# Antibody side-chain changes against an AtuA-like ferredoxin-fold protein

The target is an AtuA-like ferredoxin-fold domain-containing protein from Pseudomonadota.

Target sequence: MKLRLSQIAHARSGDKADRADIGLFAWGEAGYAALLEAVTPQRVADHFAHLLGGNEATRVERYPLPNILALKFVLNGALSGGAAHSLRSDNLGKTIAAQLLRMEVELSEDLASKLLDEARRATEAM

Starting antibody Fv, numbered sequentially along each chain: VH: EVQLVESGGGLVQPGGSLRLSCAASGFTFDDYAMHWVRQAPGKGLEWVASIIAVIDYISYADSVKGRFTISADTSKNTAYLQMNSLRAEDTAVYYCARSPVLGGDSDRSGSYLRLDYWGQGTLVTVSS VL: DIQMTQSPSSLSASVGDRVTITCRASQSIIKWLAWYQQKPGKAPKLLIYSASSLQSGVPSRFSGSRSGTDFTLTISSLQPEDFATYYCQQQLSNSFTFGQGTKVEIK

Computed backbone of the complex, before any changes:
């Protein structure tokens, strides 16, 4: 079953100097476990290949942050400082989190149902 | 060659303090998370604390939160564990260990959570 | 908290035996489980990560598998240097909970 990340997670762009970063947040532990498996550095590099000028996984750092159920991605790698500067532009920086959430992931039907319920419960409690 | 060398263990009274050090060499320190794991005599393993210094990410086990502080000095490739308000149940061998945080080409599983190298451990004894 | 239950707590085996150790998670952790070996007076050594990935330098007689929340470490032909205590560790939540350990002894 294919789901968009926006259906099971939320994201925001960070504002670190010299780097573009994206926080991808699960709504619960089950979602976090699934994101950790599905949203790899290679998947992110492929997804942003048009911005990075290539899709080498070494352009993407991933930091699991289990205490806040999040994955932090830093987009850099073989692109020069100019490309990193471009990714930090005000307009591009604000949209990369939304672009990440458009990524589709393949999940078993049971897991997909569990994560959709998790997201629904979390957003209704807000 | 990869090395992790713990130091600073010893005998301390309940309520006392102790500071452990983990000197790292043979790898790029900023590419790894550093962890403290302890083992009480005759018991199993218990995770204590973790730090990813390059992004200022820190986490603690509930059993030590508020009493222990993990830190790192990236210029010295050294992690530290400041232990305050020590109790008898804190008596253990304290290991430092590393895990890779850059999962680019490594195994594609994206698991930085593997403790792929451990130091020799340093004994902390808390007794009257 | 995610609890990790290992079984058995100990076992006796002979060199050449096939040994199987099981670890059960109290909830789904997907594949996020590691196996460690520890000999007396020594630090633990990583054997398997992400349920089934073999750590570099670990002999191929070690393997790991997963079925739902049940994880298995298998030693296909036990060697003299394999007598040790084995721990699983969930690699998902902040607690990084270890199993209580399985001691493998000479029969």
């Amino acid at each position: 079953m294919k789901l968009r990340l926006s259906q099971i997670a939320h994201a925001r762009s960070g504002d670190k100097a010299d780097r573009a970063d994206i926080g991808l947040f699960a709504w619960g532990e089950a979602g976090y476990a699934a994101l950790l498996e599905a949203v790899t550095p290679q998947r992110v590099a492929d997804h942003f290949a048009h911005l990075l000028g290539g899709n080498e996984a070494t352009r993407v750092e991933r930091y699991p942050l289990p205490n806040i159920l999040a994955l932090k991605f830093v987009l850099n790698g073989a692109l020069s400082g100019g490309a990193a500067h471009s990714l930090r532009s005000d307009n591009l920086g604000k949209t990369i989190a939304a672009q990440l959430l458009r990524m589709e992931v393949e999940l078993s039907e049971d897991l997909a149902s569990k994560l959709l319920d998790e997201a629904r419960r979390a957003t209704e409690a807000m | 060659e990869v090395q992790l060398v713990e130091s600073g263990g010893g005998l301390v009274q309940p309520g006392g303090s102790l500071r452990l050090s983990c000197a790292a060499s043979g790898f790029t320190f900023d590419d790894y998370a550093m962890h403290w794991v302890r083992q009480a005599p005759g018991k199993g393993l218990e995770w204590v604390a973790s730090i990813i210094a390059v992004i200022d990410y820190i986490s603690y086990a509930d059993s030590v939160k508020g009493r222990f502080t993990i830190s790192a000095d990236t210029s010295k490739n050294t992690a530290y564990l400041q232990m305050n308000s020590l109790r008898a149940e804190d008596t253990a061998v304290y290991y430092c260990a590393r895990s890779p945080v850059l999962g680019g080409d490594s195994d594609r599983s994206g698991s930085y959570l593997r403790l792929d190298y451990w130091g020799q451990g340093t004994l902390v004894t808390v007794s009257s | 908290d995610i609890q990790m239950t290992q079984s058995p707590s100990s076992l006796s085996a002979s060199v050449g035996d096939r040994v199987t150790i099981t670890c059960r998670a109290s909830q789904s952790i997907i594949k996020w489980l590691a196996w460690y070996q520890q000999k007396p007076g020594k630090a633990p050594k990583l054997l398997i990560y992400s349920a089934s990935s073999l750590q570099s330098g670990v002999p191929s007689r070690f393997s790991g598998s997963r079925s739902g929340t049940d994880f298995t470490l298998t030693i296909s032909s036990l060697q003299p240097e394999d007598f040790a205590t084995y721990y699983c560790q969930q690699q998902l939540s902040n607690s990084f909970t270890f199993g209580q350990g399985t001691k493998v002894e000479i029969k």

Nothing here has been measured: all structures and effects on binding are model predictions.

## Step 1: heavy-chain L102->Y

Heavy-chain L102, in CDR-H3, rests against E61 on a target strand. Replacing it with tyrosine gives a large predicted loss, and the parent sequence stands. The variant cannot be placed reliably on the target. The rigid ring may fit poorly among the loop's present neighbors.

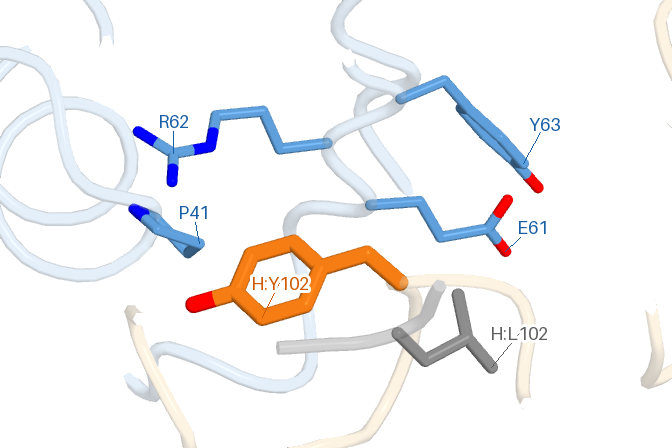
Heavy-chain L102->Y near target E61, R62 and Y63, with the old side chain gray, the new one orange and target residues blue. In every panel, a dashed line is a polar contact in that particular model; only those that persist from model to model count as bonds in the text.

## Step 2: heavy-chain I52->L

In CDR-H2, heavy-chain I52 lies against target Y63. The change to leucine is predicted to diminish binding sharply and is dropped. No dependable binding geometry emerges. Since the two residues are isomers, the position of the branch probably matters more than size.

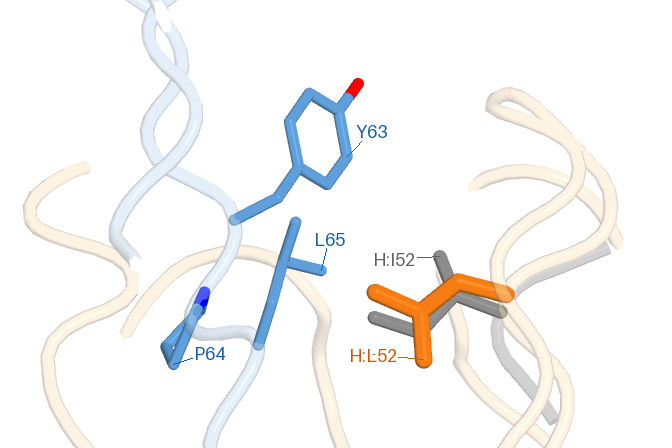
Heavy-chain I52->L beside target Y63, P64 and L65.

## Step 3: heavy-chain V54->F

Heavy-chain V54 also touches target Y63. Phenylalanine here is computed to be unfavorable, so valine stays. The variant's placement is uncertain, but a bulky ring could crowd the other side chains gathered around Y63.

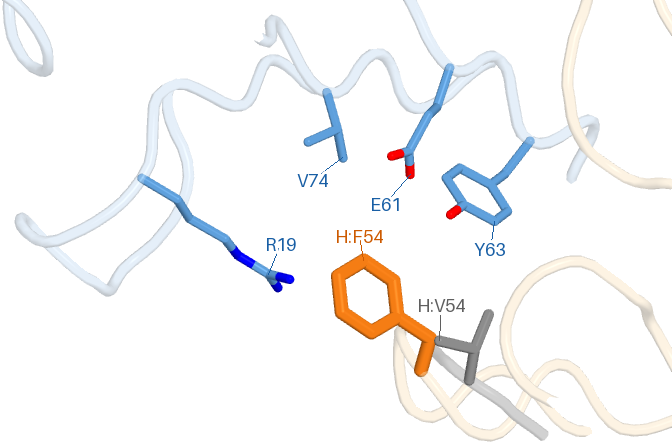
Heavy-chain V54->F near target R19, E61 and Y63.

## Step 4: light-chain S93->G

Light-chain S93, in CDR-L3, only grazes target E29 and P66. With glycine, the predicted effect is strongly negative, and the change is discarded. No clear arrangement is found. Such faint contacts do not explain the loss, though glycine may loosen the loop.

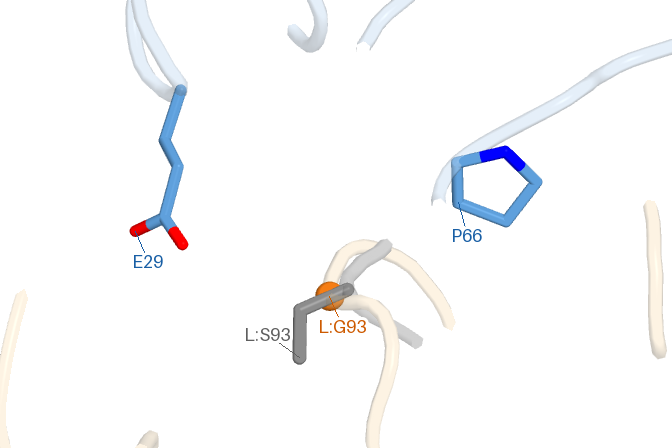
Light-chain S93->G with target E29 and P66.

## Step 5: heavy-chain Y57->F, R108->Y, G110->I and light-chain N94->R

Heavy-chain Y57 covers target L65, P66 and N67, hydrogen-bonding to the side chain and backbone of N67. Heavy-chain R108 brushes target A57, the backbone of heavy-chain G110 hydrogen-bonds to target R62, and light-chain N94 leans on N67.

Together, the changes are predicted to destabilize the complex severely, and none is kept. The docking becomes uncertain. Removing the tyrosine hydroxyl could cost hydrogen bonds, but no single change can be blamed.

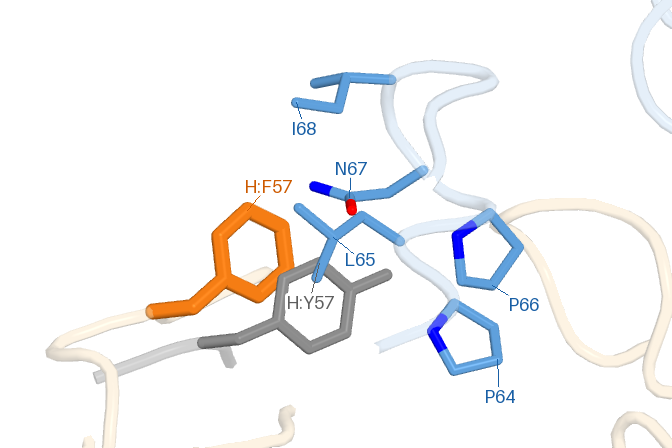
Heavy-chain Y57->F beside target L65, P66 and N67.

## Step 6: heavy-chain Y112->R

The ring of heavy-chain Y112, in CDR-H3, sits on target P64. Arginine brings a large predicted loss and is rejected. The model settles on no convincing complex. Proline pairs well with aromatic faces, which a flexible, charged side chain probably replaces poorly.

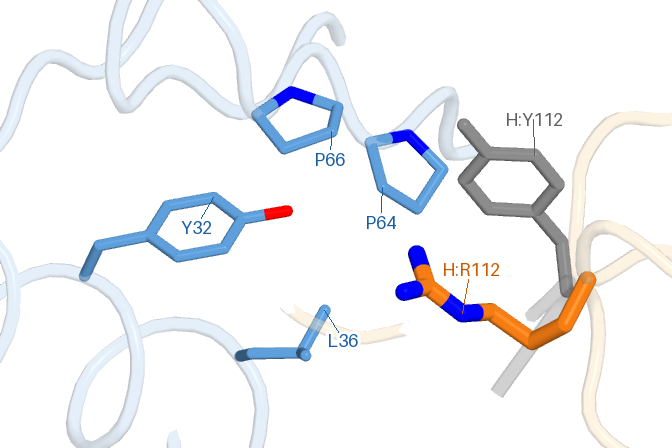
Heavy-chain Y112->R near target L36, P64 and P66.

## Step 7: light-chain L92->M

Light-chain L92, in CDR-L3, nestles against Y32 and A33 on a target helix. Methionine is computed to be highly unfavorable, so leucine remains. With no trustworthy structure to inspect, one can only infer that this patch prefers a compact, branched side chain.

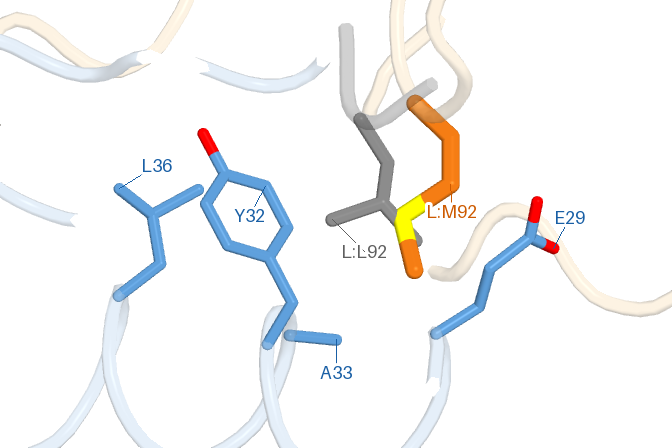
Light-chain L92->M beside target Y32, A33 and L36.

## Step 8: heavy-chain R108->E and light-chain Q27->R, I30->M, W32->L

Heavy-chain R108 lies at the margin, by target A57. In CDR-L1, light-chain Q27 hydrogen-bonds to target E29, and light-chain I30 contacts target A33 and E37. Light-chain W32 spans target A33, L36 and E37 and hydrogen-bonds to the A33 backbone.

The predicted effect is strongly negative, leaving the parent sequence unchanged. The binding mode is unresolved. Losing the aromatic cover over the helix may contribute, although the changes cannot be separated.

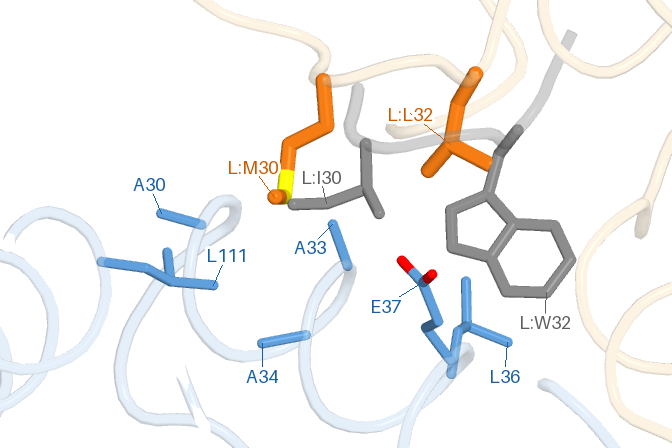
Light-chain I30->M and W32->L near target A33, L36 and E37.

## Step 9: heavy-chain G103->E

Heavy-chain G103, in CDR-H3, has no persistent contact with the target. Glutamate gives a predicted gain, and this variant becomes the parent sequence.

E103 makes no lasting contact either, but the interface changes elsewhere. Heavy-chain S109 now hydrogen-bonds to target R62, while target N67 gains a hydrogen bond from the heavy-chain I58 backbone and contact with heavy-chain S59. Heavy-chain V54 leaves target Y63, heavy-chain Y57 leaves target P66, and light-chain Q27 loses its bond to target E29. The benefit is probably indirect, perhaps because replacing glycine restricts the loop's conformations.

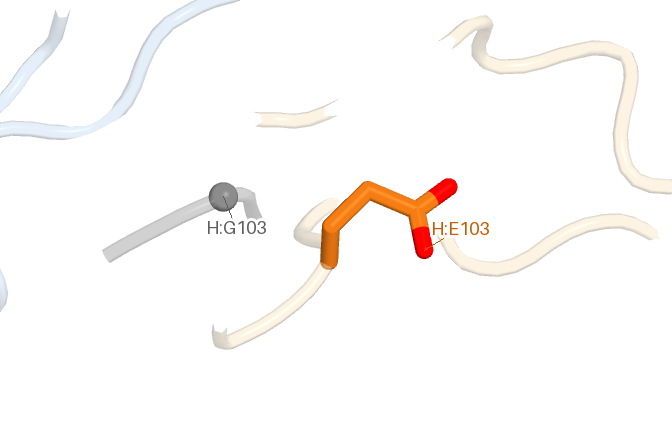
Heavy-chain G103->E, with no target residue close enough to be drawn.

## Step 10: light-chain W32->Y

In the current parent sequence, light-chain W32 rests on target L36. Tyrosine is predicted to boost binding and is carried forward. It keeps the L36 contact, extends to target E37 and hydrogen-bonds to it. The likely advantage is a ring that covers the leucine while offering a hydroxyl to the neighboring carboxylate.

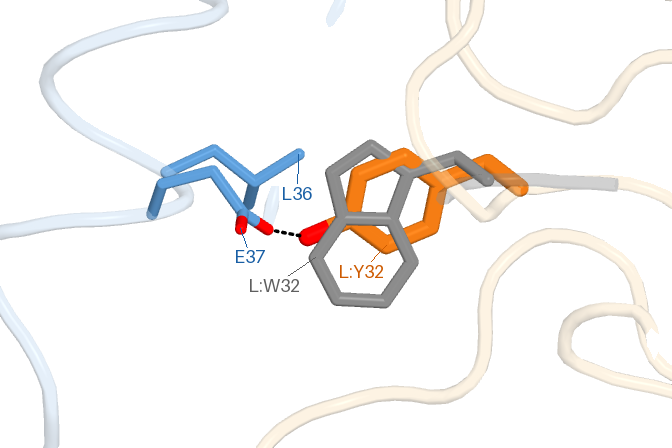
Light-chain W32->Y with target L36 and E37.

## Step 11: heavy-chain I55->F

Heavy-chain I55, in CDR-H2, contacts target Y63. Phenylalanine is predicted to destabilize the complex greatly and is not adopted. The ring holds Y63 and reaches target K72, but heavy-chain Y57 loses its packing and hydrogen bonds with target N67 and meets target I68 instead. The extra bulk appears to displace a more valuable neighbor.

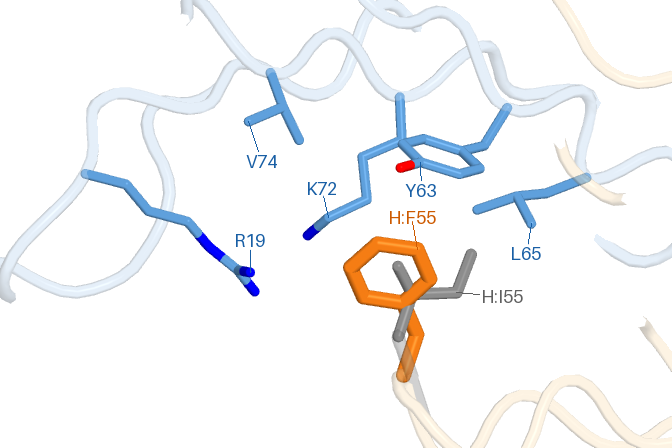
Heavy-chain I55->F near target Y63, L65 and K72.

## Step 12: heavy-chain R108->I, S109->Y and light-chain I30->D, F96->I

Heavy-chain R108 now touches target T58, forms a salt bridge with E61 and pairs backbone to backbone with R62. Heavy-chain S109 contacts target P41 and R62, hydrogen-bonding to the latter. Light-chain I30 lies on target A33 and E37, and light-chain F96 on target P66.

The combination yields a large predicted loss and is set aside. No reliable complex is obtained. Possible causes, none isolated, include removing the salt bridge, placing aspartate beside acidic E37 and taking the ring off P66.

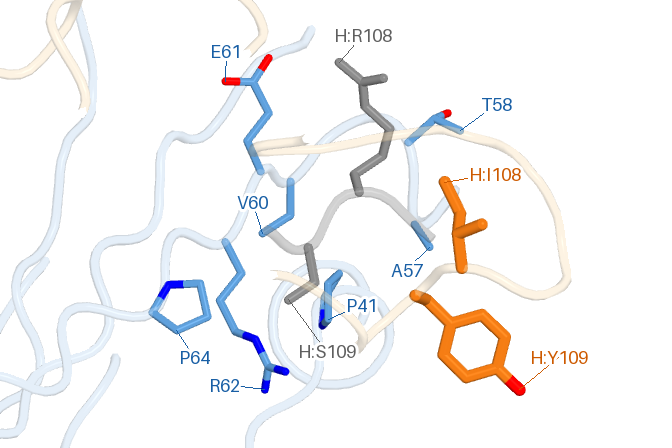
Heavy-chain R108->I and S109->Y, laid onto the parent's pose, near target P41, E61 and R62.

## Step 13: heavy-chain V101->A, L102->Y, Y112->F and light-chain F96->Y

Heavy-chain V101 touches target Y63, heavy-chain L102 touches E61 and Y63, and heavy-chain Y112 covers P64. Light-chain F96 sits on target P66. The set is computed to be favorable and becomes the parent sequence.

Each replacement keeps its predecessor's partners, and F112 adds target L36. The antibody shifts: heavy-chain I52 regains target Y63, heavy-chain I55 reaches target K72, and heavy-chain E103 pairs with the target R62 backbone. Heavy-chain R108 gives up its contacts with target T58, E61 and R62.

No single change earns the credit. L102->Y was predicted to be harmful alone in the starting sequence, so its effect seems to depend on context. The smaller A101 or the earlier E103 may help accommodate the ring.

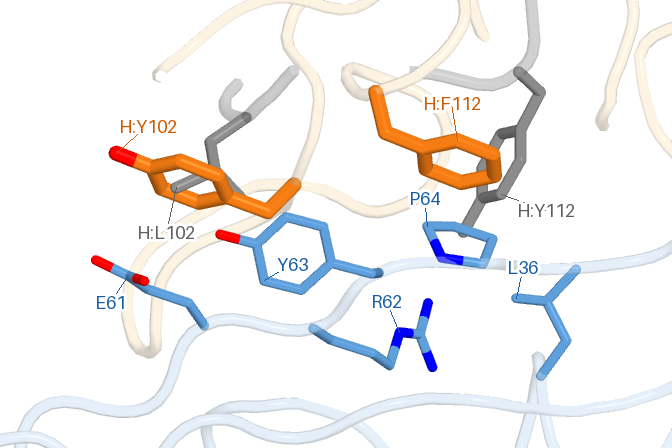
Heavy-chain L102->Y and Y112->F near target L36, E61, Y63 and P64.

## Step 14: heavy-chain D105->R

Heavy-chain D105, in CDR-H3, touches target P41 and shares a backbone hydrogen bond with target V60. With arginine, the predicted effect is neutral, and the parent sequence is retained. R105 contacts target E61 and forms a salt bridge with it, but the former interactions disappear. The exchange seems roughly even.

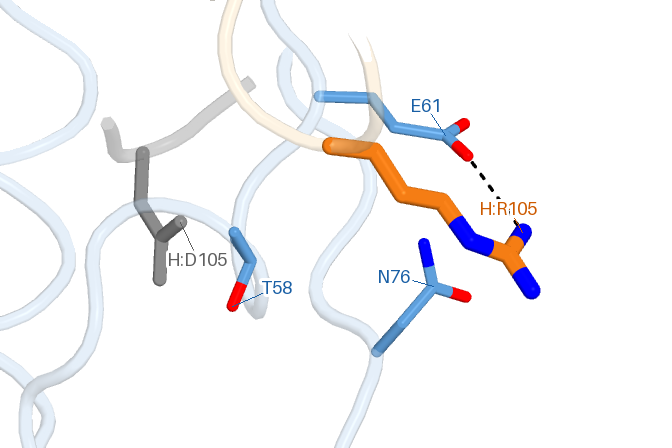
Heavy-chain D105->R, with the old binder laid onto the new pose, near target T58, E61 and N76.

## The resulting design

The best design comes from step 13. It carries heavy-chain V101->A, L102->Y, G103->E and Y112->F with light-chain W32->Y and F96->Y. Its predicted gain over the start is large, and its interface is modelled with confidence.

Final sequence: VH: EVQLVESGGGLVQPGGSLRLSCAASGFTFDDYAMHWVRQAPGKGLEWVASIIAVIDYISYADSVKGRFTISADTSKNTAYLQMNSLRAEDTAVYYCARSPAYEGDSDRSGSFLRLDYWGQGTLVTVSS VL: DIQMTQSPSSLSASVGDRVTITCRASQSIIKYLAWYQQKPGKAPKLLIYSASSLQSGVPSRFSGSRSGTDFTLTISSLQPEDFATYYCQQQLSNSYTFGQGTKVEIK

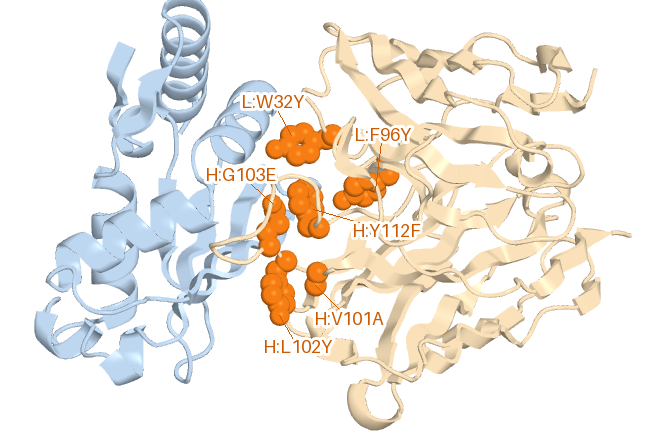
The final complex, with the target pale blue, the antibody pale orange and side chains that differ from the start as orange spheres.

## What this target wants from a binder

Along the target's strand, the predictions favor nonpolar packing around Y63, supplied by heavy-chain I52, I55, A101 and Y102. CDR-H3 adds backbone hydrogen bonds from D105 to target V60 and from E103 to target R62, with which E103 also forms a salt bridge. Target P64 and P66 appear to suit aromatic rings, here heavy-chain F112 and light-chain Y96. Target N67 takes hydrogen bonds from heavy-chain Y57 and light-chain N94.

On the helix, the models favor branched hydrophobic residues, light-chain I30 and L92, against target A33. Light-chain Y32 covers target L36 and hydrogen-bonds to E37, which also attracts light-chain K31.

The predictions argue against phenylalanine at heavy-chain 54 or 55, arginine at heavy-chain 112 and glycine at light-chain 93. Even the conservative heavy-chain I52->L and light-chain L92->M are disfavored. An added contact is expected to help only if it does not cost equally useful ones, and a change rejected in one parent sequence may be accommodated in another.